**Binder design against a ComF family protein: what the target's exposed tryptophan and its neighbours ask for**

Start with a tryptophan. Near the beginning of the target's chain, a helix turns a large, flat, greasy side chain outward, and a binder has to decide what to do with it. The target is a ComF family protein from Prevotella, possibly one domain of it, and the binder is a nanobody. Every structure and every binding outcome discussed here is computed; nothing has been measured at the bench.

Target sequence: MDNSTARLFWGIAKIERCASWIDYESHTSCAKAIYALKYGNRPDIGFALGQLVADEMQPTGFFDGIDCIVPLPLHRKRQRERGYNQSREFALGLCSVLHIDLCDDAVERLRNTKSQASLVHGERSTNIKDAFGVVRPEALNGKHVLMVDDIVTTGATLSECIKAINKDTDARVSVLTIGRAKH
Starting nanobody sequence: QVQLQESGGGLVQAGGSLRLSCTASGRTSNIDMSGWFRQAPGKDREFVAAIRTSGGETDNAGSVKGRFTISRDNAKNTVYLQMNSLKPEDTAVYYCAALVDLVGGGFAYKVYWGQGTQVTVSS

The two are predicted to dock like this:
């Protein structure tokens, strides 16, 4: 069964809606070309892509009833290396068209203190994944939130974030990714 | 617009079998895929098996491959999960899910969930 958007669903606990932009544009090469050529290290392209995605997907009703957009928090190491979060830039582009609030301060990646003291492997290679915490649950409670992420291979990181939201809030969660690598 | 009702859960001895049913009602013509998920106490909900409405293509999680079989009766709008060689670690609430394709092409889905049915496997 080869359906990238459905396979994202399989990796995620409880969600309301899911979509992958690259799969939406599978009938055109334009979005794939933009993604492949421009995405790296260009926050202005991330923002513009968010606007494009919002314009093209809004008529489908995918965004109906979404109260806020939550970009997946970037690894602290990656944030220092890039100076920006691509998922946040994409989310800002969406927000600018959809007039939906950005919520980028309710969910954080938590430092795994055990991985520094007791683990043999780095965070990527252990049974202990990056933990996520909901630091401002009042910003999410009672809301339908849209999690956005840039590139998804297995959905494992996104799934851990959604699990944290589902554990600590009563938010309803939907998912949108810029792209999904085929396995 | 889609309602899902699970049935068939219960208590069973290790090595035994159960068959779960999930009947869909409402606007069922747009269901592209159906599936089963499970959630044990204190654990996250996890994928078990899926079946495409058209053509009947199936997929199973590795942990249940060879033991669980998903199938569909299109006339009854019912999806089944045949669970064989059950183990205590299969104990969970089993949820039916239906994926409605919002726009065609399989890129965006609305997910409908059933209420769940308990499966308990005793050792």
């Amino acid at each position: 069964m080869d359906n990238s958007t459905a396979r994202l669903f399989w990796g995620i606990a409880k969600i309301e809606r899911c979509a992958s932009w690259i799969d939406y544009e599978s009938h055109t090469s334009c979005a794939k070309a933009i993604y492949a050529l421009k995405y790296g290290n260009r926050p202005d392209i991330g923002f513009a892509l968010g606007q494009l995605v919002a314009d093209e997907m809004q008529p489908t009703g995918f965004f109906d009833g979404i109260d806020c957009i939550v970009p997946l928090p970037l690894h602290r190491k990656r944030q220092r290396e890039r100076g920006y979060n691509q998922s946040r830039e994409f989310a800002l582009g969406l927000c600018s068209v959809l007039h939906i609030d950005l919520c980028d301060d309710a969910v954080e990646r938590l430092r795994n203190t055990k991985s520094q003291a007791s683990l043999v492997h780095g965070e990527r290679s252990t049974n202990i994944k990056d933990a996520f915490g909901v630091v401002r649950p009042e910003a999410l409670n009672g809301k339908h939130v849209l999690m956005v992420d840039d590139i998804v291979t297995t959905g494992a990181t996104l799934s851990e974030c959604i699990k944290a939201i589902n554990k600590d809030t009563d938010a309803r969660v939907s998912v949108l990714t810029i792209g999904r690598a085929k396995h | 617009q889609v309602q899902l009702q699970e049935s068939g859960g219960g208590l069973v001895q290790a090595g035994g079998s159960l068959r779960l049913s999930c009947t869909a009602s409402g606007r069922t013509s747009n269901i592209d895929m159906s599936g089963w998920f499970r959630q044990a106490p204190g654990k996250d909900r996890e994928f078990v098996a899926a079946i495409r409405t058209s053509g009947g293509e199936t997929d199973n999680a590795g942990s249940v491959k060879g033991r669980f079989t998903i199938s569909r009766d299109n006339a009854k709008n019912t999806v089944y999960l045949q669970m064989n060689s059950l183990k205590p670690e299969d104990t969970a609430v089993y949820y039916c899910a239906a994926l409605v394709d919002l726009v065609g092409g399989g890129f965006a889905y609305k997910v409908y969930w059933g209420q769940g049915t308990q499966v308990t496997v005793s050792s």

Residues are numbered sequentially along each chain. The tryptophan is the target's W10. In the starting model, the binder's F37, F47 and A50 pack against it. Beside it lie greasy target residues such as A6 and F9, and positively charged ones such as R7 and R17. The binder's long third loop, CDR3, runs along a target strand, where F107, Y109 and V111 pair backbone to backbone with the target's S20, C18 and E16. Now, what happens when side chains change?

1. A108 is a small residue in CDR3. What happens to binding if we go with A108->V?
Prediction: it gets far weaker, so the working design stays as it is. The alanine packs on the target's A19. With valine, the model no longer settles on a trustworthy arrangement, so there are no new contacts to read. One inference is that the added bulk fits poorly beside the strand.

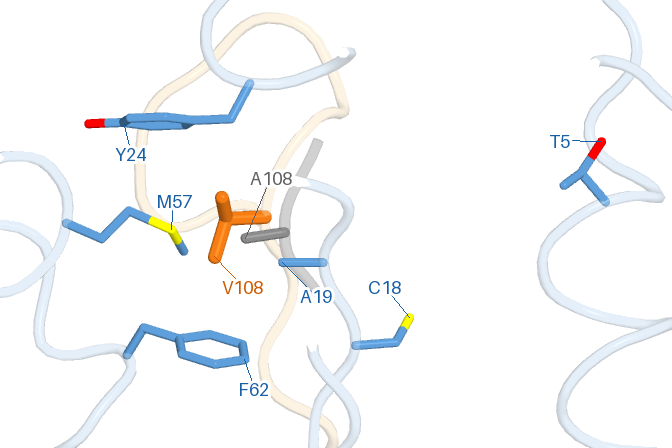
Close-up of A108->V, with the old side chain in gray, the new one in orange and target residues T5, C18, A19, Y24, M57 and F62 in blue. Here and below, any dashes link polar atoms that lie close in one sampled model; the discussion ignores those that don't recur across predictions.

2. Near the start of CDR3 sits A97. Does A97->W cost us anything in binding to the target?
Prediction: yes, a large loss, and the alanine is kept. A97 makes only slight contact with the target's F9. Tryptophan might look like a natural partner for that ring, but the modelled complex becomes too uncertain to show whether they meet. The sheer size of the new side chain may be the difficulty.

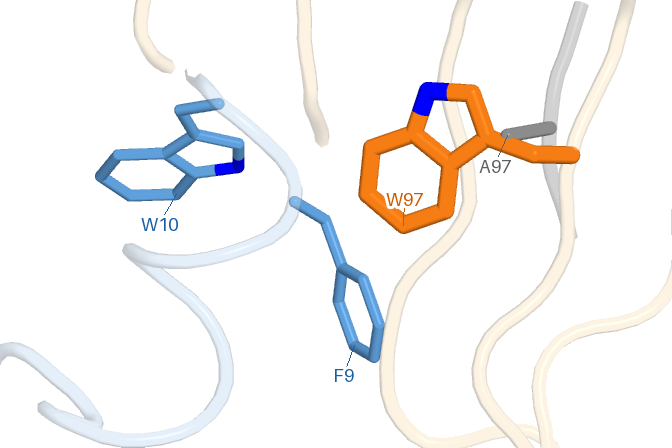
Close-up of A97->W, with target residues F9 and W10.

3. L99, also in CDR3, is already greasy. How does L99->W change affinity for the target?
Prediction: it probably raises it, and W99 joins the working design. The leucine packs on the target's F9; the tryptophan packs on A6 and W10 instead. Its larger greasy surface plausibly helps. Elsewhere, the binder's E57 gains a salt bridge with R7, D59 now packs on W10, and the backbone of G106 hydrogen-bonds to T5.

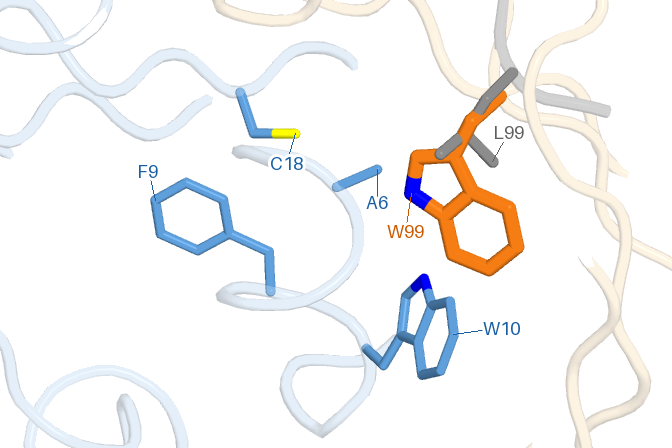
Close-up of L99->W, with target residues A6, F9, W10 and C18.

4. Kindly let me know what you would expect F107->P, in the middle of CDR3, to do to the strength of binding, if anything.
Prediction: it probably weakens it, and F107 stays. The phenylalanine packs on the target's A19, D23, Y24 and M57. The proline keeps the backbone pairing with S20 but packs only on D23 and Y24. Nearby, G106 loses its backbone hydrogen bond to T5 and A108 its packing on A19. Losing a large aromatic side chain is a likely part of the cost.

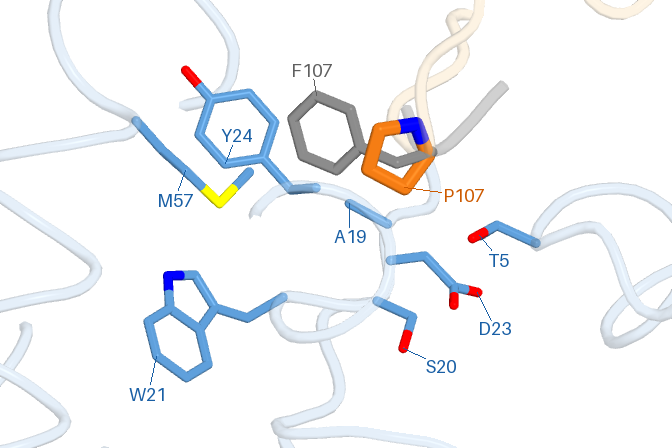
Close-up of F107->P, with target residues T5, A19, S20, W21, D23, Y24 and M57.

5. One step back along the loop is G106, which has no side chain to offer. What happens to binding if we go with G106->R?
Prediction: nothing much; it is roughly unchanged, and the glycine is kept. G106 gives a backbone hydrogen bond to the target's T5, while the arginine only grazes that residue. The long, charged side chain finds no clear partner, which may be why it brings no gain. Why losing the hydrogen bond costs so little, the contacts don't say.

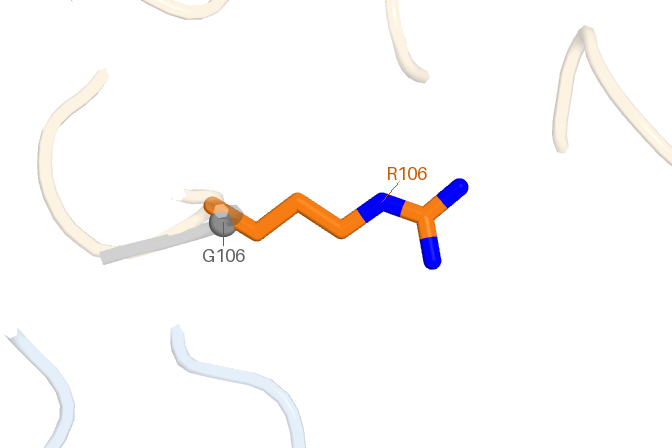
Close-up of G106->R, where no target residue lies near enough to be drawn.

6. Now to CDR2, the second loop, and an acidic residue. Does D59->M cost us anything in binding to the target?
Prediction: no real cost; binding holds about level, and D59 stays. The aspartate forms a salt bridge with the target's R7 and packs on W10. Methionine gives up the charge pairing but keeps the packing. The binder's E57, also acidic, still pairs with R7, which may soften the loss.

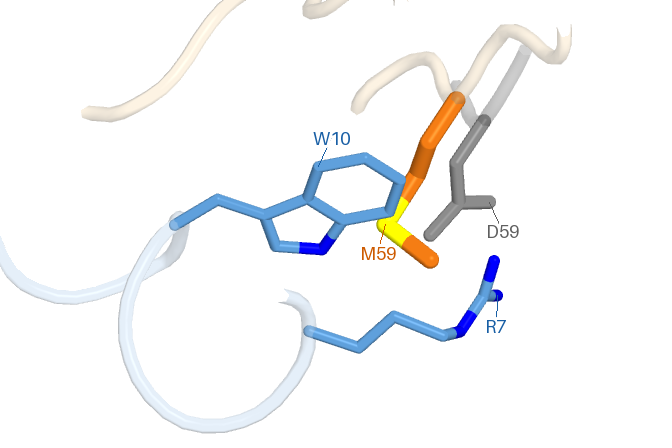
Close-up of D59->M, with target residues R7 and W10.

7. Back in CDR3, Y109 offers an aromatic ring. How does Y109->I change affinity for the target?
Prediction: it probably lowers it by a large margin, and the tyrosine remains. Y109 packs on the target's T5, A6 and C18 and pairs with C18 through its backbone. With isoleucine, the placement of the binder becomes unreliable, so the fate of each contact is unknown. Isoleucine is greasy too, so greasiness alone seems not to be enough; the missing ring may matter.

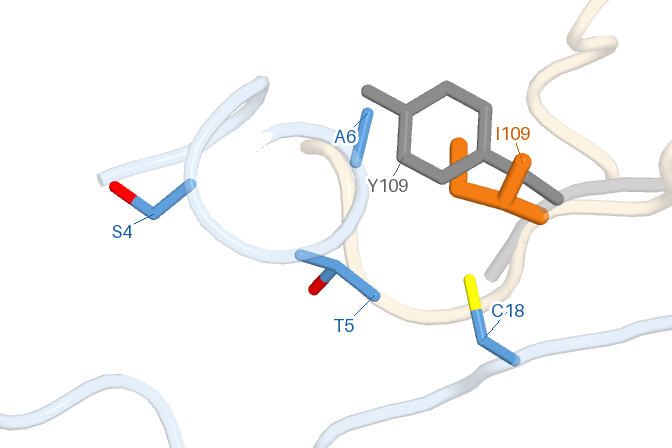
Close-up of Y109->I, with target residues S4, T5, A6 and C18.

8. Kindly let me know what you would expect V111->N, near the end of CDR3, to do to the strength of binding, if anything.
Prediction: it probably weakens it greatly, so V111 stays. The valine packs on the target's I15 and E16. The asparagine still packs on I15, adds a side-chain hydrogen bond to that residue's backbone, and keeps the backbone pairing with E16. But its packing on E16 is gone, and the binder's W113 loses its own hydrogen bond to the backbone of I15. E57 gains one to the backbone of M1. Swapping a greasy side chain for a polar one is a plausible cause, though the contacts alone don't account for so large a drop.

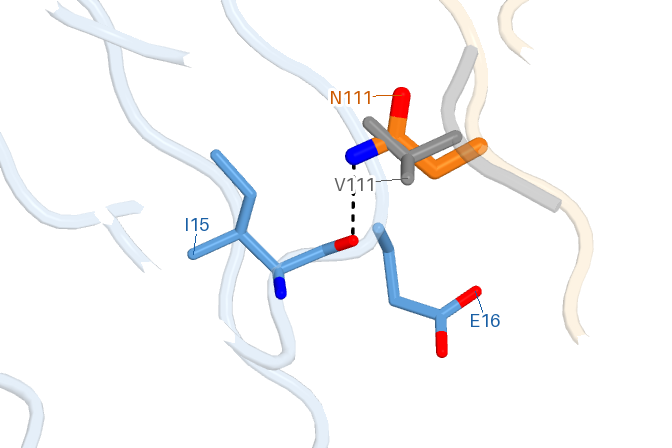
Close-up of V111->N, with target residues I15 and E16.

9. The tryptophan carried forward at position 99 faces a test of its own. What happens to binding if we go with W99->K?
Prediction: it gets far weaker, and W99 is kept. The tryptophan packs on the target's A6 and W10. With lysine, no dependable arrangement emerges from the modelling. A charged side chain is probably a poor replacement for a greasy one at this spot.

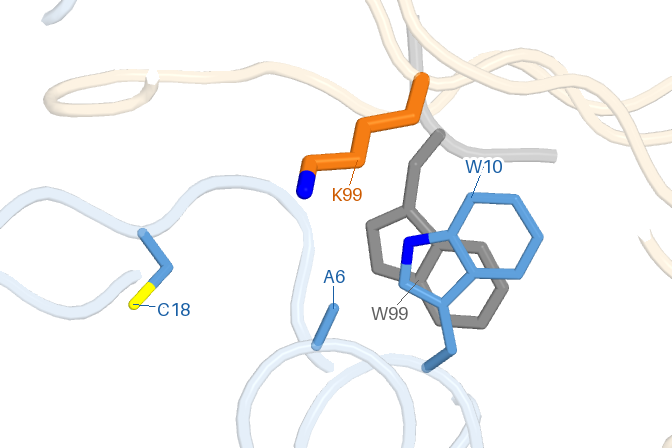
Close-up of W99->K, with target residues A6, W10 and C18.

10. With W99 now in place, A108 comes up again. Does A108->V cost us anything in binding to the target?
Prediction: yes, binding is plainly lost, and the alanine stays. This time the contacts can be read. Alanine packs on the target's A19; valine packs on A19, Y24 and F62. That is more contact, yet a worse outcome. The binder's F107 meanwhile loses its packing on M57, so crowding is a reasonable inference.

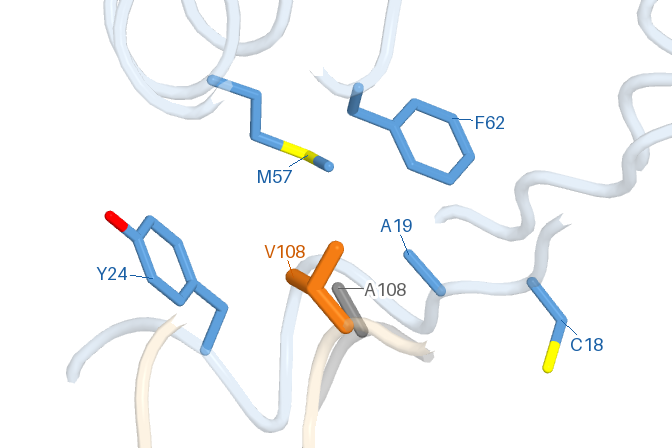
Close-up of A108->V on the design carrying W99, with target residues C18, A19, Y24, M57 and F62.

11. K110 is a positively charged residue in CDR3. How does K110->Q change affinity for the target?
Prediction: it probably raises it, and Q110 joins W99 in the working design. The lysine forms a salt bridge with the target's E16. The glutamine instead hydrogen-bonds to the backbone of E16 and to R17, and packs on R17. A neutral side chain should sit more easily beside a positive one. Around it, M33 gains packing on M1, D44 a salt bridge with K163, and L102 packing on F62, while E57 loses its salt bridge with R7.

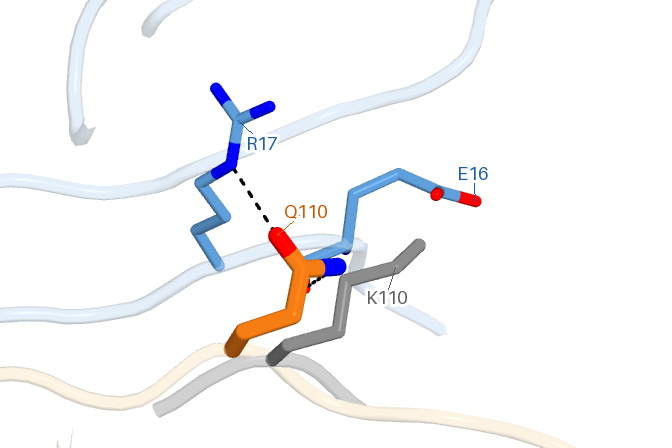
Close-up of K110->Q, with target residues E16 and R17.

12. Kindly let me know what you would expect Y109->P to do to the strength of binding, if anything.
Prediction: it probably weakens it greatly, and Y109 stays. The tyrosine's packing on the target's T5, A6 and C18, and its backbone pairing with C18, can't be traced in the variant, whose modelled pose is not to be trusted. Proline, like isoleucine before it, lacks the aromatic ring, and that shared absence may explain both losses.

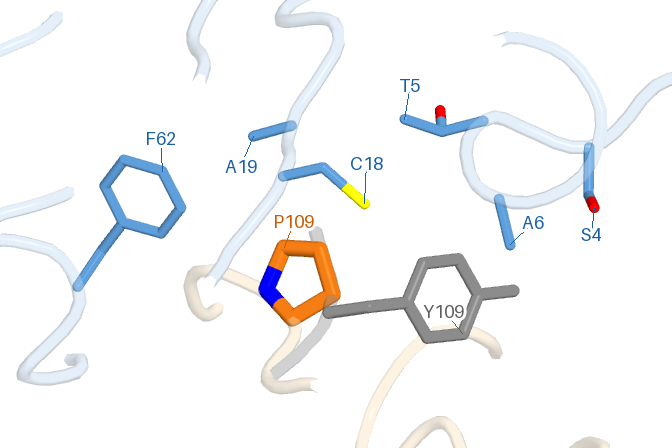
Close-up of Y109->P, the variant laid onto the earlier design's pose, with target residues S4, T5, A6, C18, A19 and F62.

13. M33 sits in CDR1, the first loop. What happens to binding if we go with M33->T?
Prediction: very little; it is roughly unchanged, and the methionine is kept. M33 packs on the target's M1 and A6, whereas the smaller threonine packs on W10. Around it, E57 regains its salt bridge with R7, and D44 loses the one with K163. F107 shifts its packing from S20 and W21 to D23 and Y24. These gains and losses may roughly cancel.

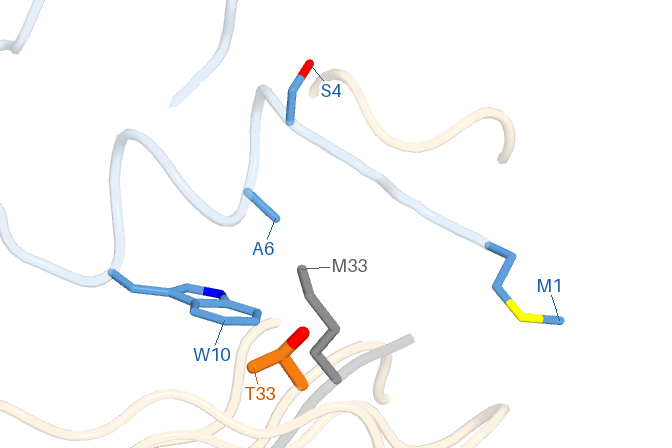
Close-up of M33->T, with target residues M1, S4, A6 and W10.

14. Position 99 once more, now with a greasy side chain that has no ring. Does W99->M cost us anything in binding to the target?
Prediction: no clear cost; binding holds about level, and W99 stays. Both side chains pack on the target's A6 and W10, so a long greasy residue may serve here with or without a ring. Elsewhere, E57 gains a salt bridge with R7 and V111 packing on I15. Against that, M33 loses M1, D44 its salt bridge with K163, and F107 its packing on S20, while R52 comes close to the like-charged R7.

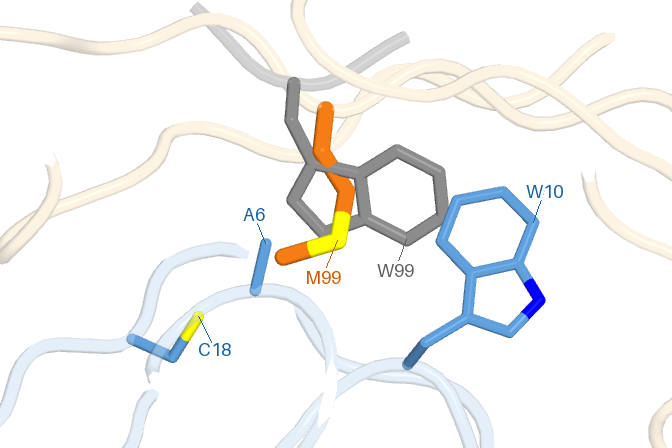
Close-up of W99->M, with target residues A6, W10 and C18.

15. Suppose A108 becomes something much larger. How does A108->F change affinity for the target?
Prediction: it probably lowers it by a large margin, and A108 remains. The alanine packs on the target's A19 alone; the phenylalanine packs on A19, Y24, M57 and T60. Yet F107 loses both its backbone pairing with S20 and its packing there, and M33 loses M1. E57 does gain a salt bridge with R7. Bulk at 108 seems to disturb its neighbour.

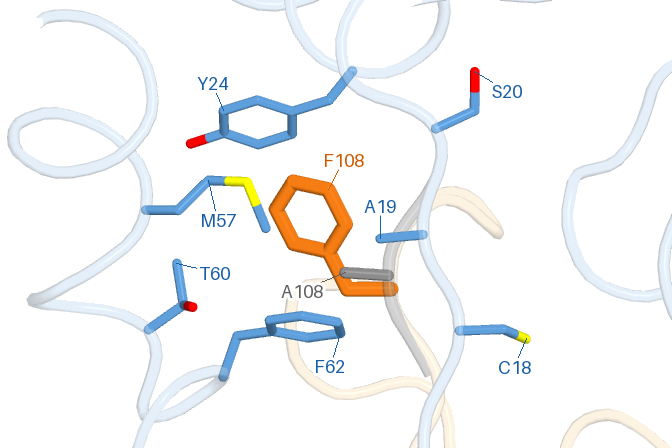
Close-up of A108->F, with target residues C18, A19, S20, Y24, M57, T60 and F62.

16. Kindly let me know what you would expect L102->M, in CDR3, to do to the strength of binding, if anything.
Prediction: it probably strengthens it, and M102 joins W99 and Q110 in the working design. The leucine packs on the target's F62; the methionine packs on both F62 and R17. Its longer, more flexible side chain may account for the extra reach. E57 also gains a salt bridge with R7, while M33 loses its packing on M1.

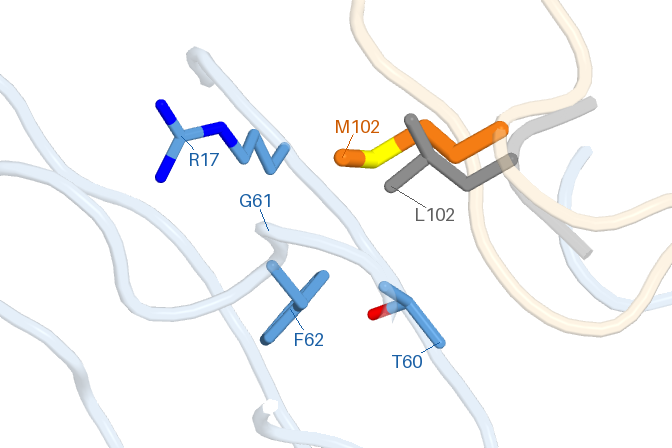
Close-up of L102->M, with target residues R17, T60, G61 and F62.

17. The surroundings of A108 have changed again. What happens to binding if we go with A108->V now?
Prediction: it still gets weaker, and the alanine is kept. A108 lies only lightly against the target's C18, A19, M57 and F62, while valine packs properly on A19, Y24 and F62. Once more, added contact comes with a poorer outcome, which again fits a site short of room.

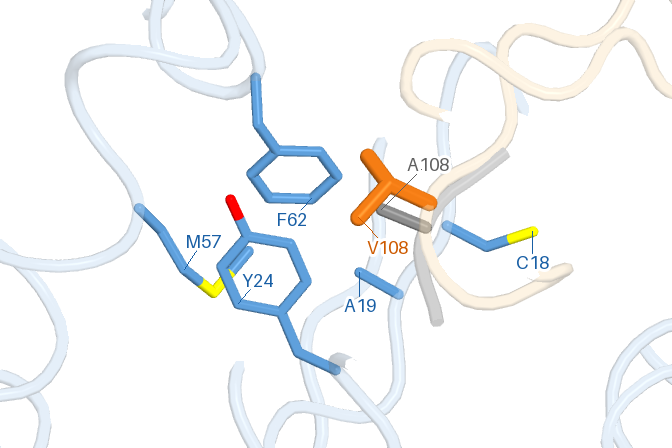
Close-up of A108->V on the design carrying W99, Q110 and M102, with target residues C18, A19, Y24, M57 and F62.

18. Finally, V111 meets the largest side chain of all. Does V111->W cost us anything in binding to the target?
Prediction: yes, a large loss, and V111 stays. The valine packs on the target's I15 and E16. The tryptophan packs on W10 instead, keeping only the backbone pairing with E16, and the whole binder shifts its position. W99 gains C18, but D44 loses its packing on K163 and R45 moves away from K14. The tryptophan is probably too big for this place.

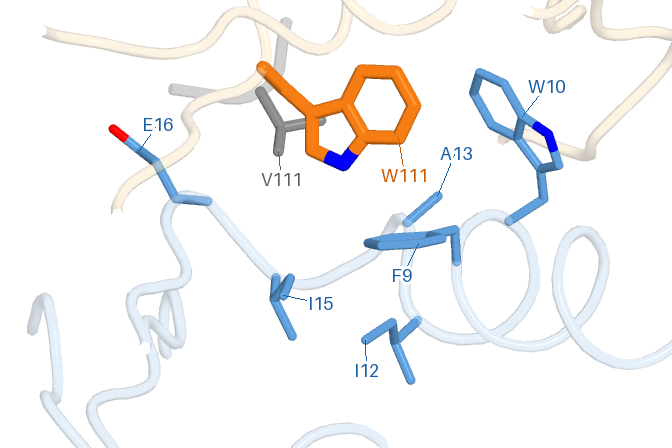
Close-up of V111->W, with target residues F9, W10, I12, A13, I15 and E16.

The best design overall is therefore the one carrying L99->W, K110->Q and L102->M. It is predicted to bind far better than the starting nanobody, though its modelled interface deserves only moderate confidence.

Final nanobody sequence: QVQLQESGGGLVQAGGSLRLSCTASGRTSNIDMSGWFRQAPGKDREFVAAIRTSGGETDNAGSVKGRFTISRDNAKNTVYLQMNSLKPEDTAVYYCAAWVDMVGGGFAYQVYWGQGTQVTVSS

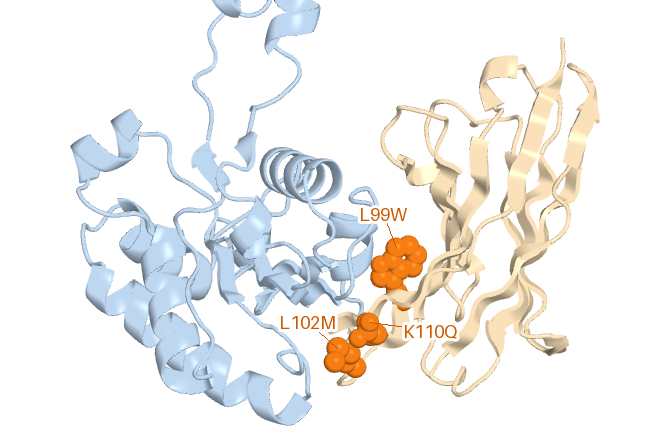
The whole final complex, target in pale blue and binder in pale orange, with the side chains that differ from the start shown as orange spheres.

So what does this target want from a binder? Around the target's W10 and A6, the predictions favor a large greasy residue at binder position 99. Tryptophan and methionine come out about level there, and lysine fares badly. Along the target strand, they favor tyrosine at 109, where neither isoleucine nor proline will do, and valine at 111, where both a polar asparagine and a bulky tryptophan are costly. Phenylalanine at 107 looks better than proline, on the evidence of a single trial.

Near the target's R17, the predictions favor a neutral, hydrogen-bonding glutamine at 110 over lysine, and a flexible methionine at 102 over leucine. Each of these also rests on one trial, and contacts elsewhere move at the same time.

What should be avoided? Bulk at 108, above all: valine loses in three different settings and phenylalanine loses too, even where they touch more of the target. Tryptophan at 97 also looks unwise. More contact, then, is not by itself better binding. Positions 33, 59 and 106 seem more forgiving, since the one change tried at each leaves predicted binding about where it was.